Interviewer: The target is a nucleotidyl transferase domain-containing protein from Candidatus Marinimicrobia, possibly a single domain of it: MKAMVFAAGLGTRLRPFTNEKPKCLVEIAPGVTLLDAVIQRLKQAGVDEIILNLHHFPDQIKSYVAAQGDYALQVNYTFEETLLDTGGGLRHAADWFRGEETFLIHNSDVYTNLDLTKMLTRHQSVGALATLAVSQRKTSRYLLFDDHQHLAGWEDQRQGAPPMELLSGQRLAFNGIHVVSGEFLKYLETESGPFSIIAAYLAAAGAGEIIQAFPMDDSFWMDVGTVERLEQLKAYLAS

The starting design is a 79-residue minibinder: SSDDVSDEELKDPRTRELAIITLPLAKVALKAAEAQGKELKASGERTSDSQEANAYLKFQAQRLIRLSTEILERIAEQQ

Co-folded model of the target and the binder:
Amino acid sequence: MKAMVFAAGLGTRLRPFTNEKPKCLVEIAPGVTLLDAVIQRLKQAGVDEIILNLHHFPDQIKSYVAAQGDYALQVNYTFEETLLDTGGGLRHAADWFRGEETFLIHNSDVYTNLDLTKMLTRHQSVGALATLAVSQRKTSRYLLFDDHQHLAGWEDQRQGAPPMELLSGQRLAFNGIHVVSGEFLKYLETESGPFSIIAAYLAAAGAGEIIQAFPMDDSFWMDVGTVERLEQLKAYLAS
Amino acid sequence: SSDDVSDEELKDPRTRELAIITLPLAKVALKAAEAQGKELKASGERTSDSQEANAYLKFQAQRLIRLSTEILERIAEQQ
């Protein structure tokens, strides 16, 4: 099974580390990088082929992965001279996924103990176009899901207005882990330049496709976006 | 999906009336959202957030078009 790892981010909130190294190569435990943990999670789900989109320190990522013996995987790369965002990054890699029934997408800055095999099973049992890992955690932007756990909206809370009261369904935060059907790739073909994969999911849902929630509140999740959050993750893993 | 209209709801005469009113308004809203998306792209000021907001406007309009169209077709089939 194939997976994409989003590895193009600048990691500005992890400076000074990211002045000289890519974000995904931060150590989260002695001798263990965040990238190691992401790849090991994907391998446990049956992934044997990965592609990473590169921008920030691409040769360091390639050299690190080679030093890990490619994790005993087939490893491929794309290079983005300018940042393409998540949707643009997947479109740039789309030919590599052509003919796949199902593939995984994982942010390189996310640590989780989520059982991806349960997420894959749920995706296939519903026949969804995509299944998104979500939780009830506090954030500034939410995805809205109806009573069938299908994507039904989007909400931006950064302007200070109180959240709208929902009559039904749930407001959930997206956690950067996706199961995607190969049929989704057609929704990338009409966009050019940088664009958000969330906008593509909303477009697919608007066309009547099922974009399903997978609540993961029972699993550990952290985006390693700041030095403070990195230290919290290290403490969690040492305990 | 939560978009499905029950047979019970189809018996309410307000359901047909709302679909007749909503369909042309939703089509106008979709065209307006598409024009906004083209302007965002052409301006070079398109961000992840503005793309997502625009995609949601299109989503809302498309959902209303689909739902209103289905209601009118099902009512026509019952006549």

Where does it sit?

Designer: Mainly its third helix lies across the target strand bearing W154 and the target helix bearing A199 and L202, with polar loops alongside. Every structure and outcome here is a model's prediction, not a measurement.

Interviewer: Binder E52, in helix 3, hydrogen-bonds to target W154 and S196 and rests against I198 and A199. Which way does predicted affinity move with E52Q?

Designer: Sharply downward, and the mutant cannot be placed reliably on the target. Glutamine keeps the size but loses the charge and turns an acceptor oxygen into a donor group, so the site seems to prefer a carboxylate.

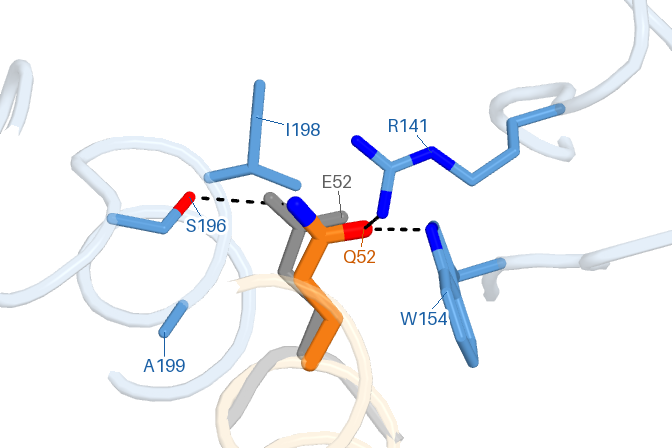
E52Q near target W154 and S196, with the old side chain gray, the new one orange and target residues blue. Each close-up shows one of several predicted models, with close polar atoms joined by dashes; the discussion ignores those that don't recur across predictions.

Interviewer: Binder F59 lies against target A152, A205 and G206. True or false: E52Y with F59M would outperform the baseline.

Designer: False, it is predicted to underperform badly, with no dependable binding position. Tyrosine may fit poorly where glutamate bonded, and methionine lacks the flat ring of F59, but their effects cannot be separated.

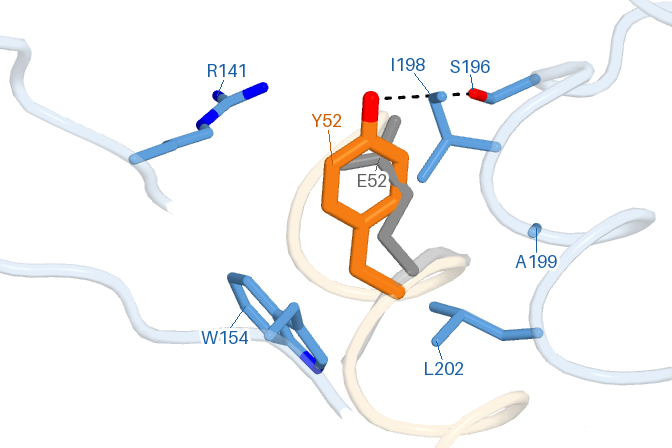
E52Y with target W154, S196, I198 and A199.

Interviewer: Binder S1 grazes target D146 and H148, while binder A53 rests on target W154. What is the expected outcome of S1G with A53V?

Designer: Probably much diminished binding, and the placement becomes uncertain. Valine branches close to the backbone, which could suit this helix poorly, though S1G may contribute.

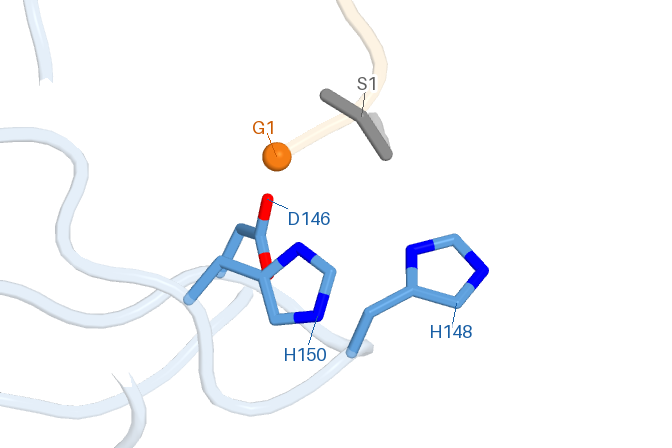
S1G with target D146, H148 and H150.

Interviewer: Binder P24, in helix 2, has no lasting contact with the target. Which way does predicted affinity move with P24A?

Designer: Upward, and this mutant becomes the baseline. Alanine makes no lasting contact either. Proline disrupts helical hydrogen bonding, so replacing it may steady the binder's own fold.

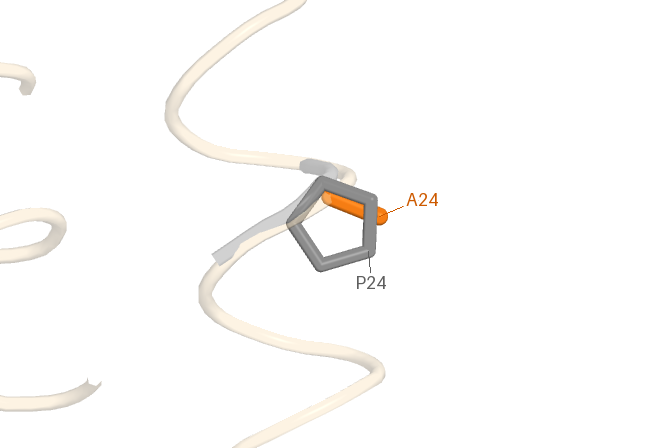
P24A, with no target residue close enough to draw.

Interviewer: Binder L67 is in helix 3 but off the interface. True or false: L67F would bind better than the baseline.

Designer: False, the two are predicted to roughly tie. The ring finds no consistent partner on the target, and the baseline keeps leucine.

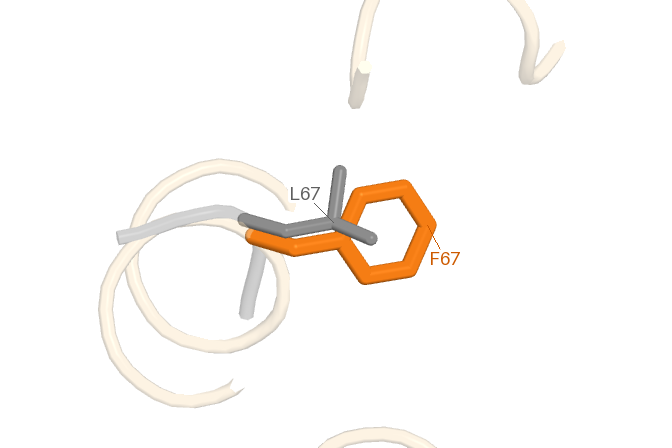
L67F, with no target residue in drawing range.

Interviewer: What is expected of A53L with L57Q? Binder A53 touches target W154, while binder L57 does not engage the target.

Designer: Probably diminished binding. L53 still meets target W154, and Q57 stays unengaged. A polar residue at 57 might weaken the binder's internal packing, but neither change is tested alone.

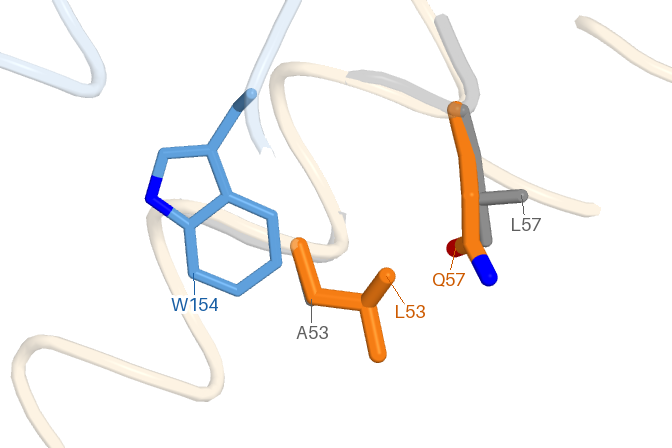
A53L and L57Q with target W154.

Interviewer: Binder R46 forms a salt bridge with target E191 and bonds to the backbone of S192 and P194. Binder A55 touches target A199 and L202, and binder Y56 covers target G153 and W154. Where does predicted affinity go with R46E, A55P and Y56F?

Designer: Far downward, with no trustworthy arrangement of the complex. Reversing the charge could repel target E191, proline could distort helix 3, and phenylalanine removes a hydroxyl. Any of these may contribute.

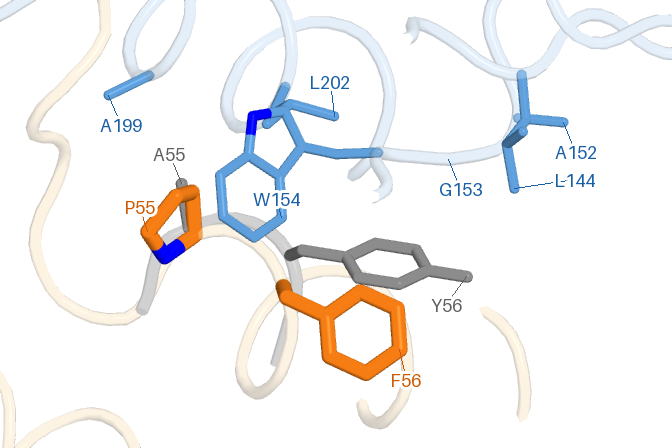
Y56F and A55P, laid onto the earlier design's pose, with target G153, W154, A199 and L202.

Interviewer: Binder A26 in helix 2 and E77 in helix 3 both lack regular target partners. True or false: A26S with E77R would beat the baseline.

Designer: False, predicted binding is about level. Neither new side chain engages the target, which may explain why even a charge reversal is tolerated. Neither is kept.

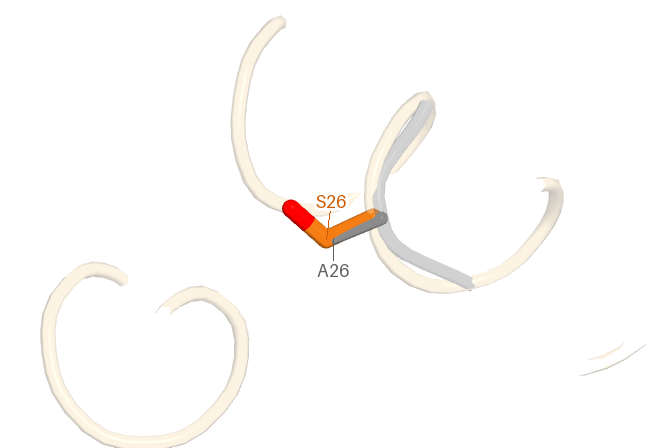
A26S, with no target residue near enough to show.

Interviewer: Binder Q51 bonds to the target backbone at P194 and S196 and leans on F195. What is expected of Q51M together with E52S and Y56M, which replace two partners of target W154?

Designer: Probably a large loss of binding, and no clear docking position emerges. Methionine cannot reproduce glutamine's hydrogen bonds, serine has less reach than glutamate, and the ring at 56 is gone. Several supports likely fail together.

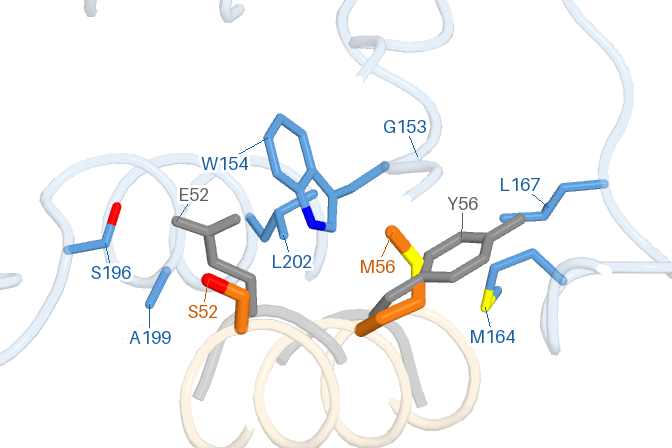
Y56M and E52S with target G153, W154, S196 and L202.

Interviewer: Binder S48, near the start of helix 3, hydrogen-bonds to target D85. Which way does predicted affinity move with S48P?

Designer: Downward. Proline only brushes target D85 and S196. It has no hydroxyl to donate that bond, and it also restricts the backbone, so either effect could be responsible.

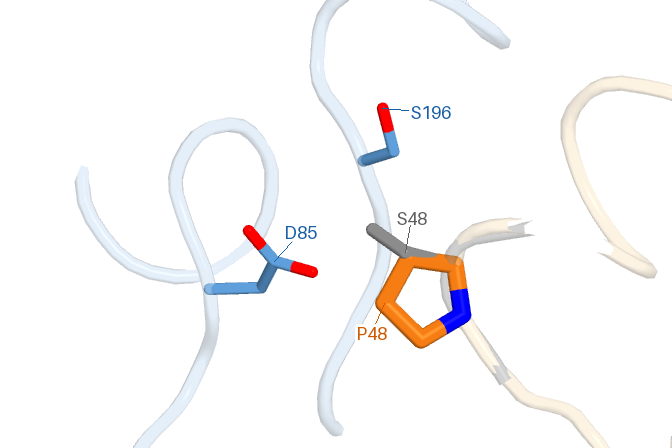
S48P with target D85 and S196.

Interviewer: Binder D7, in helix 1, is off the interface, and binder R63, in helix 3, just reaches target A152. True or false: D7E with R63V would outperform the baseline.

Designer: True, it is predicted to bind better, and both changes join P24A. Neither new residue holds a steady target contact in this mutant, so the contacts do not explain the gain.

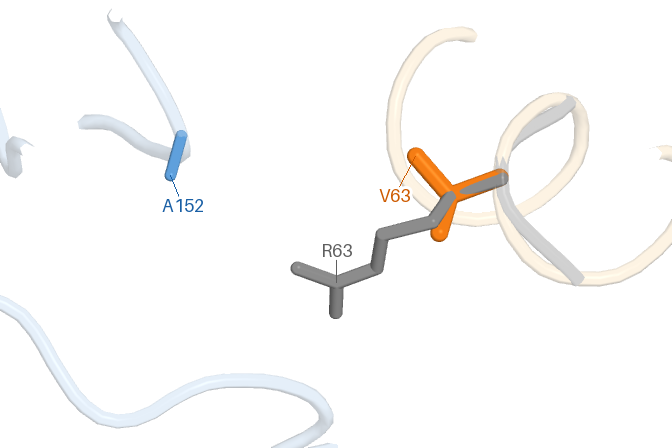
R63V with target A152.

Interviewer: What is the expected outcome of E9A, A53L and L67F? Of these binder positions, only A53 touches the target, at W154.

Designer: Probably unchanged binding, so the baseline stands. L53 rests on target W154, while A9 in helix 1 and F67 remain uninvolved. Binder K41 loses its hydrogen bond to target S192, which is either a cheap loss or one offset elsewhere.

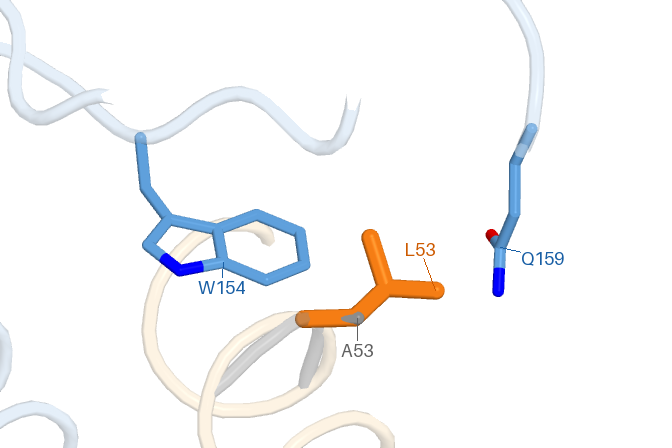
A53L with target W154 and Q159.

Interviewer: Binder D4 sits in the opening loop without a target partner. Where does predicted affinity go with D4G?

Designer: Essentially nowhere. Glycine gains no partner, suggesting that this side chain matters little to the interface. The baseline keeps aspartate.

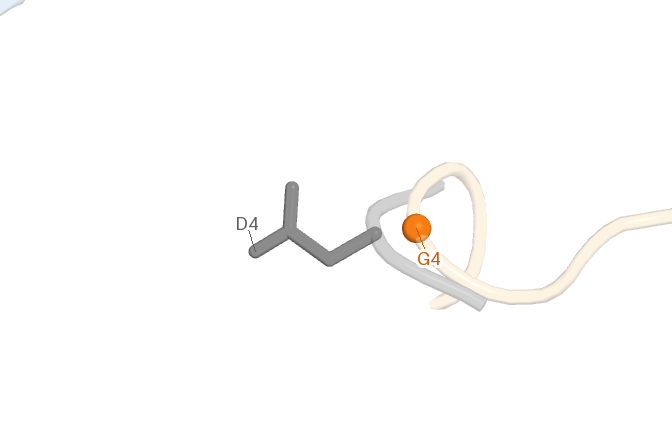
D4G, with no target residue close enough to appear.

Interviewer: Binder D49 forms salt bridges with target R141 and R158, but lies near the like-charged D156. Binder A53 touches target W154, and binder T15, in helix 2, is off the interface. True or false: T15V, D49Y and A53L together would beat the baseline.

Designer: True, predicted binding improves, and all three are carried forward. Y49 lies against target W154, D156 and Q159, L53 meets target W154 and P163, and V15 stays uninvolved. Binder Y56 now also reaches target P163 and L202. Meanwhile, binder S48 loses its bond to target D85, and binder E52 comes near the negative charge of target D156.

Broader packing around target W154 plausibly outweighs those costs and the lost salt bridges. No single change can take the credit, and the earlier mutants containing A53L show no gain.

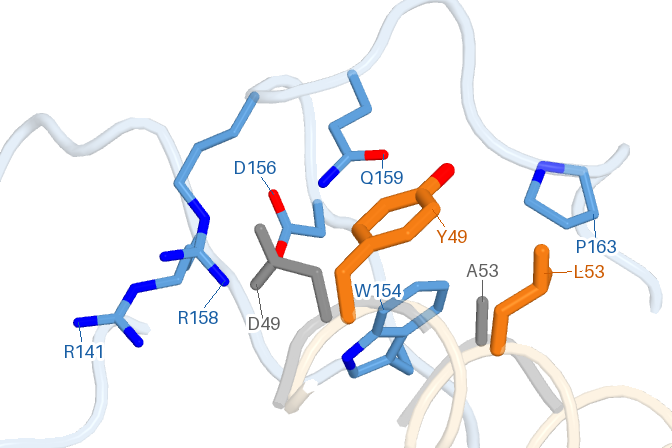
D49Y and A53L with target R141, W154, D156, R158, Q159 and P163.

Interviewer: Binder Y56 now covers target G153, W154, P163 and L202. Binder Q60 bonds to the backbone of target M164 and touches L166, and binder R66 bonds to the backbone of target G206. What is expected of Y56F, Q60L and R66T?

Designer: Probably greatly diminished binding. F56 keeps only target G153 and W154, while L60 and T66 disengage. Binder L53 loses target P163, and binder V63 loses a contact it has in the baseline with target L166. The bond from binder S48 to target D85 returns and binder E52 no longer crowds target D156, but that does not compensate. The lost polar groups may help hold the helix against the target's loop, though their individual shares are unknown.

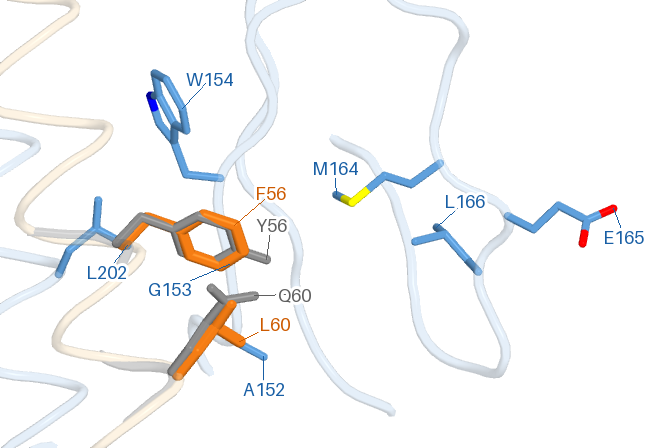
Y56F and Q60L with target G153, W154, M164 and L166.

Interviewer: Binder Q62 rests on target G206, whose backbone bonds to binder R66. Which way does predicted affinity move with Q62T and R66H?

Designer: Downward. T62 only skims target G206, and H66 has no persistent contact. Both replacements are shorter, so reach probably matters at this edge of the site.

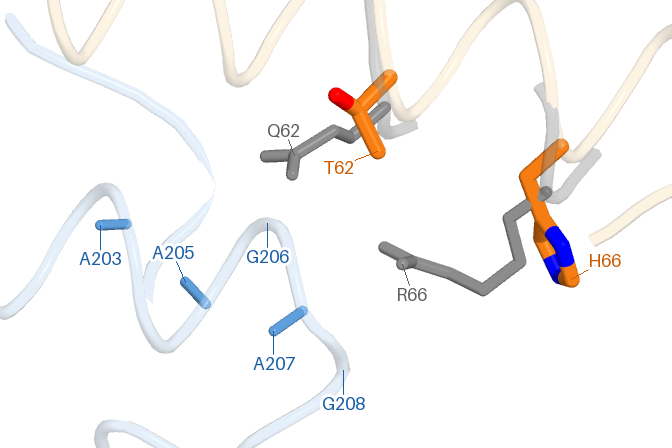
R66H and Q62T with target A205, G206 and A207.

Interviewer: Which design comes out best overall?

Designer: The one carrying D7E, T15V, P24A, D49Y, A53L and R63V. It is predicted to bind far better than the start, with a confidently modelled interface: SSDDVSEEELKDPRVRELAIITLALAKVALKAAEAQGKELKASGERTSYSQELNAYLKFQAQVLIRLSTEILERIAEQQ

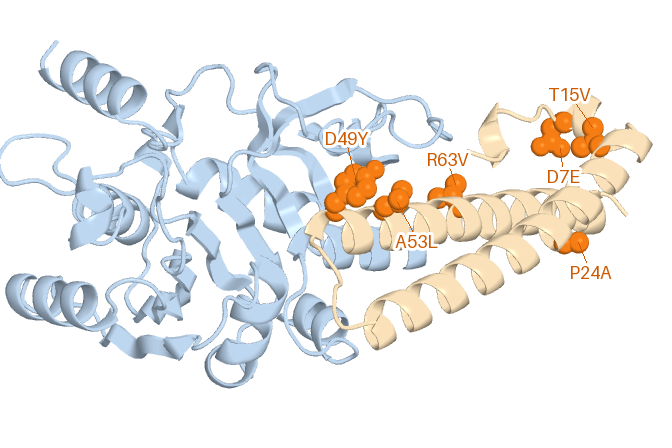
The whole final complex, with the target pale blue, the binder pale orange and side chains that differ from the start as orange spheres.

Interviewer: What does this target want from a binder?

Designer: The predictions favor an intact helix that surrounds target W154 with aromatic and nonpolar side chains, here binder Y49, L53 and Y56. Beside them, binder E52 supplies a carboxylate to target W154 and S196, the clearest individual preference. Along the same helix, the small binder A55 fits against target A199 and L202, the ring of binder F59 spans target A152, L167, A205 and G206, and binder V63 and L64 cover target L166.

Around that patch, they favor long polar side chains that reach the target's backbone, namely binder R46, Q51, Q60 and R66, with R46 also pairing with target E191 and binder Q62 resting on target G206.

They disfavor replacing binder E52, even with glutamine, and putting proline into the helices. On the evidence of combined changes, they also disfavor shortening those polar side chains or making them nonpolar. Salt bridges at binder position 49, however, appear open to trade for better packing.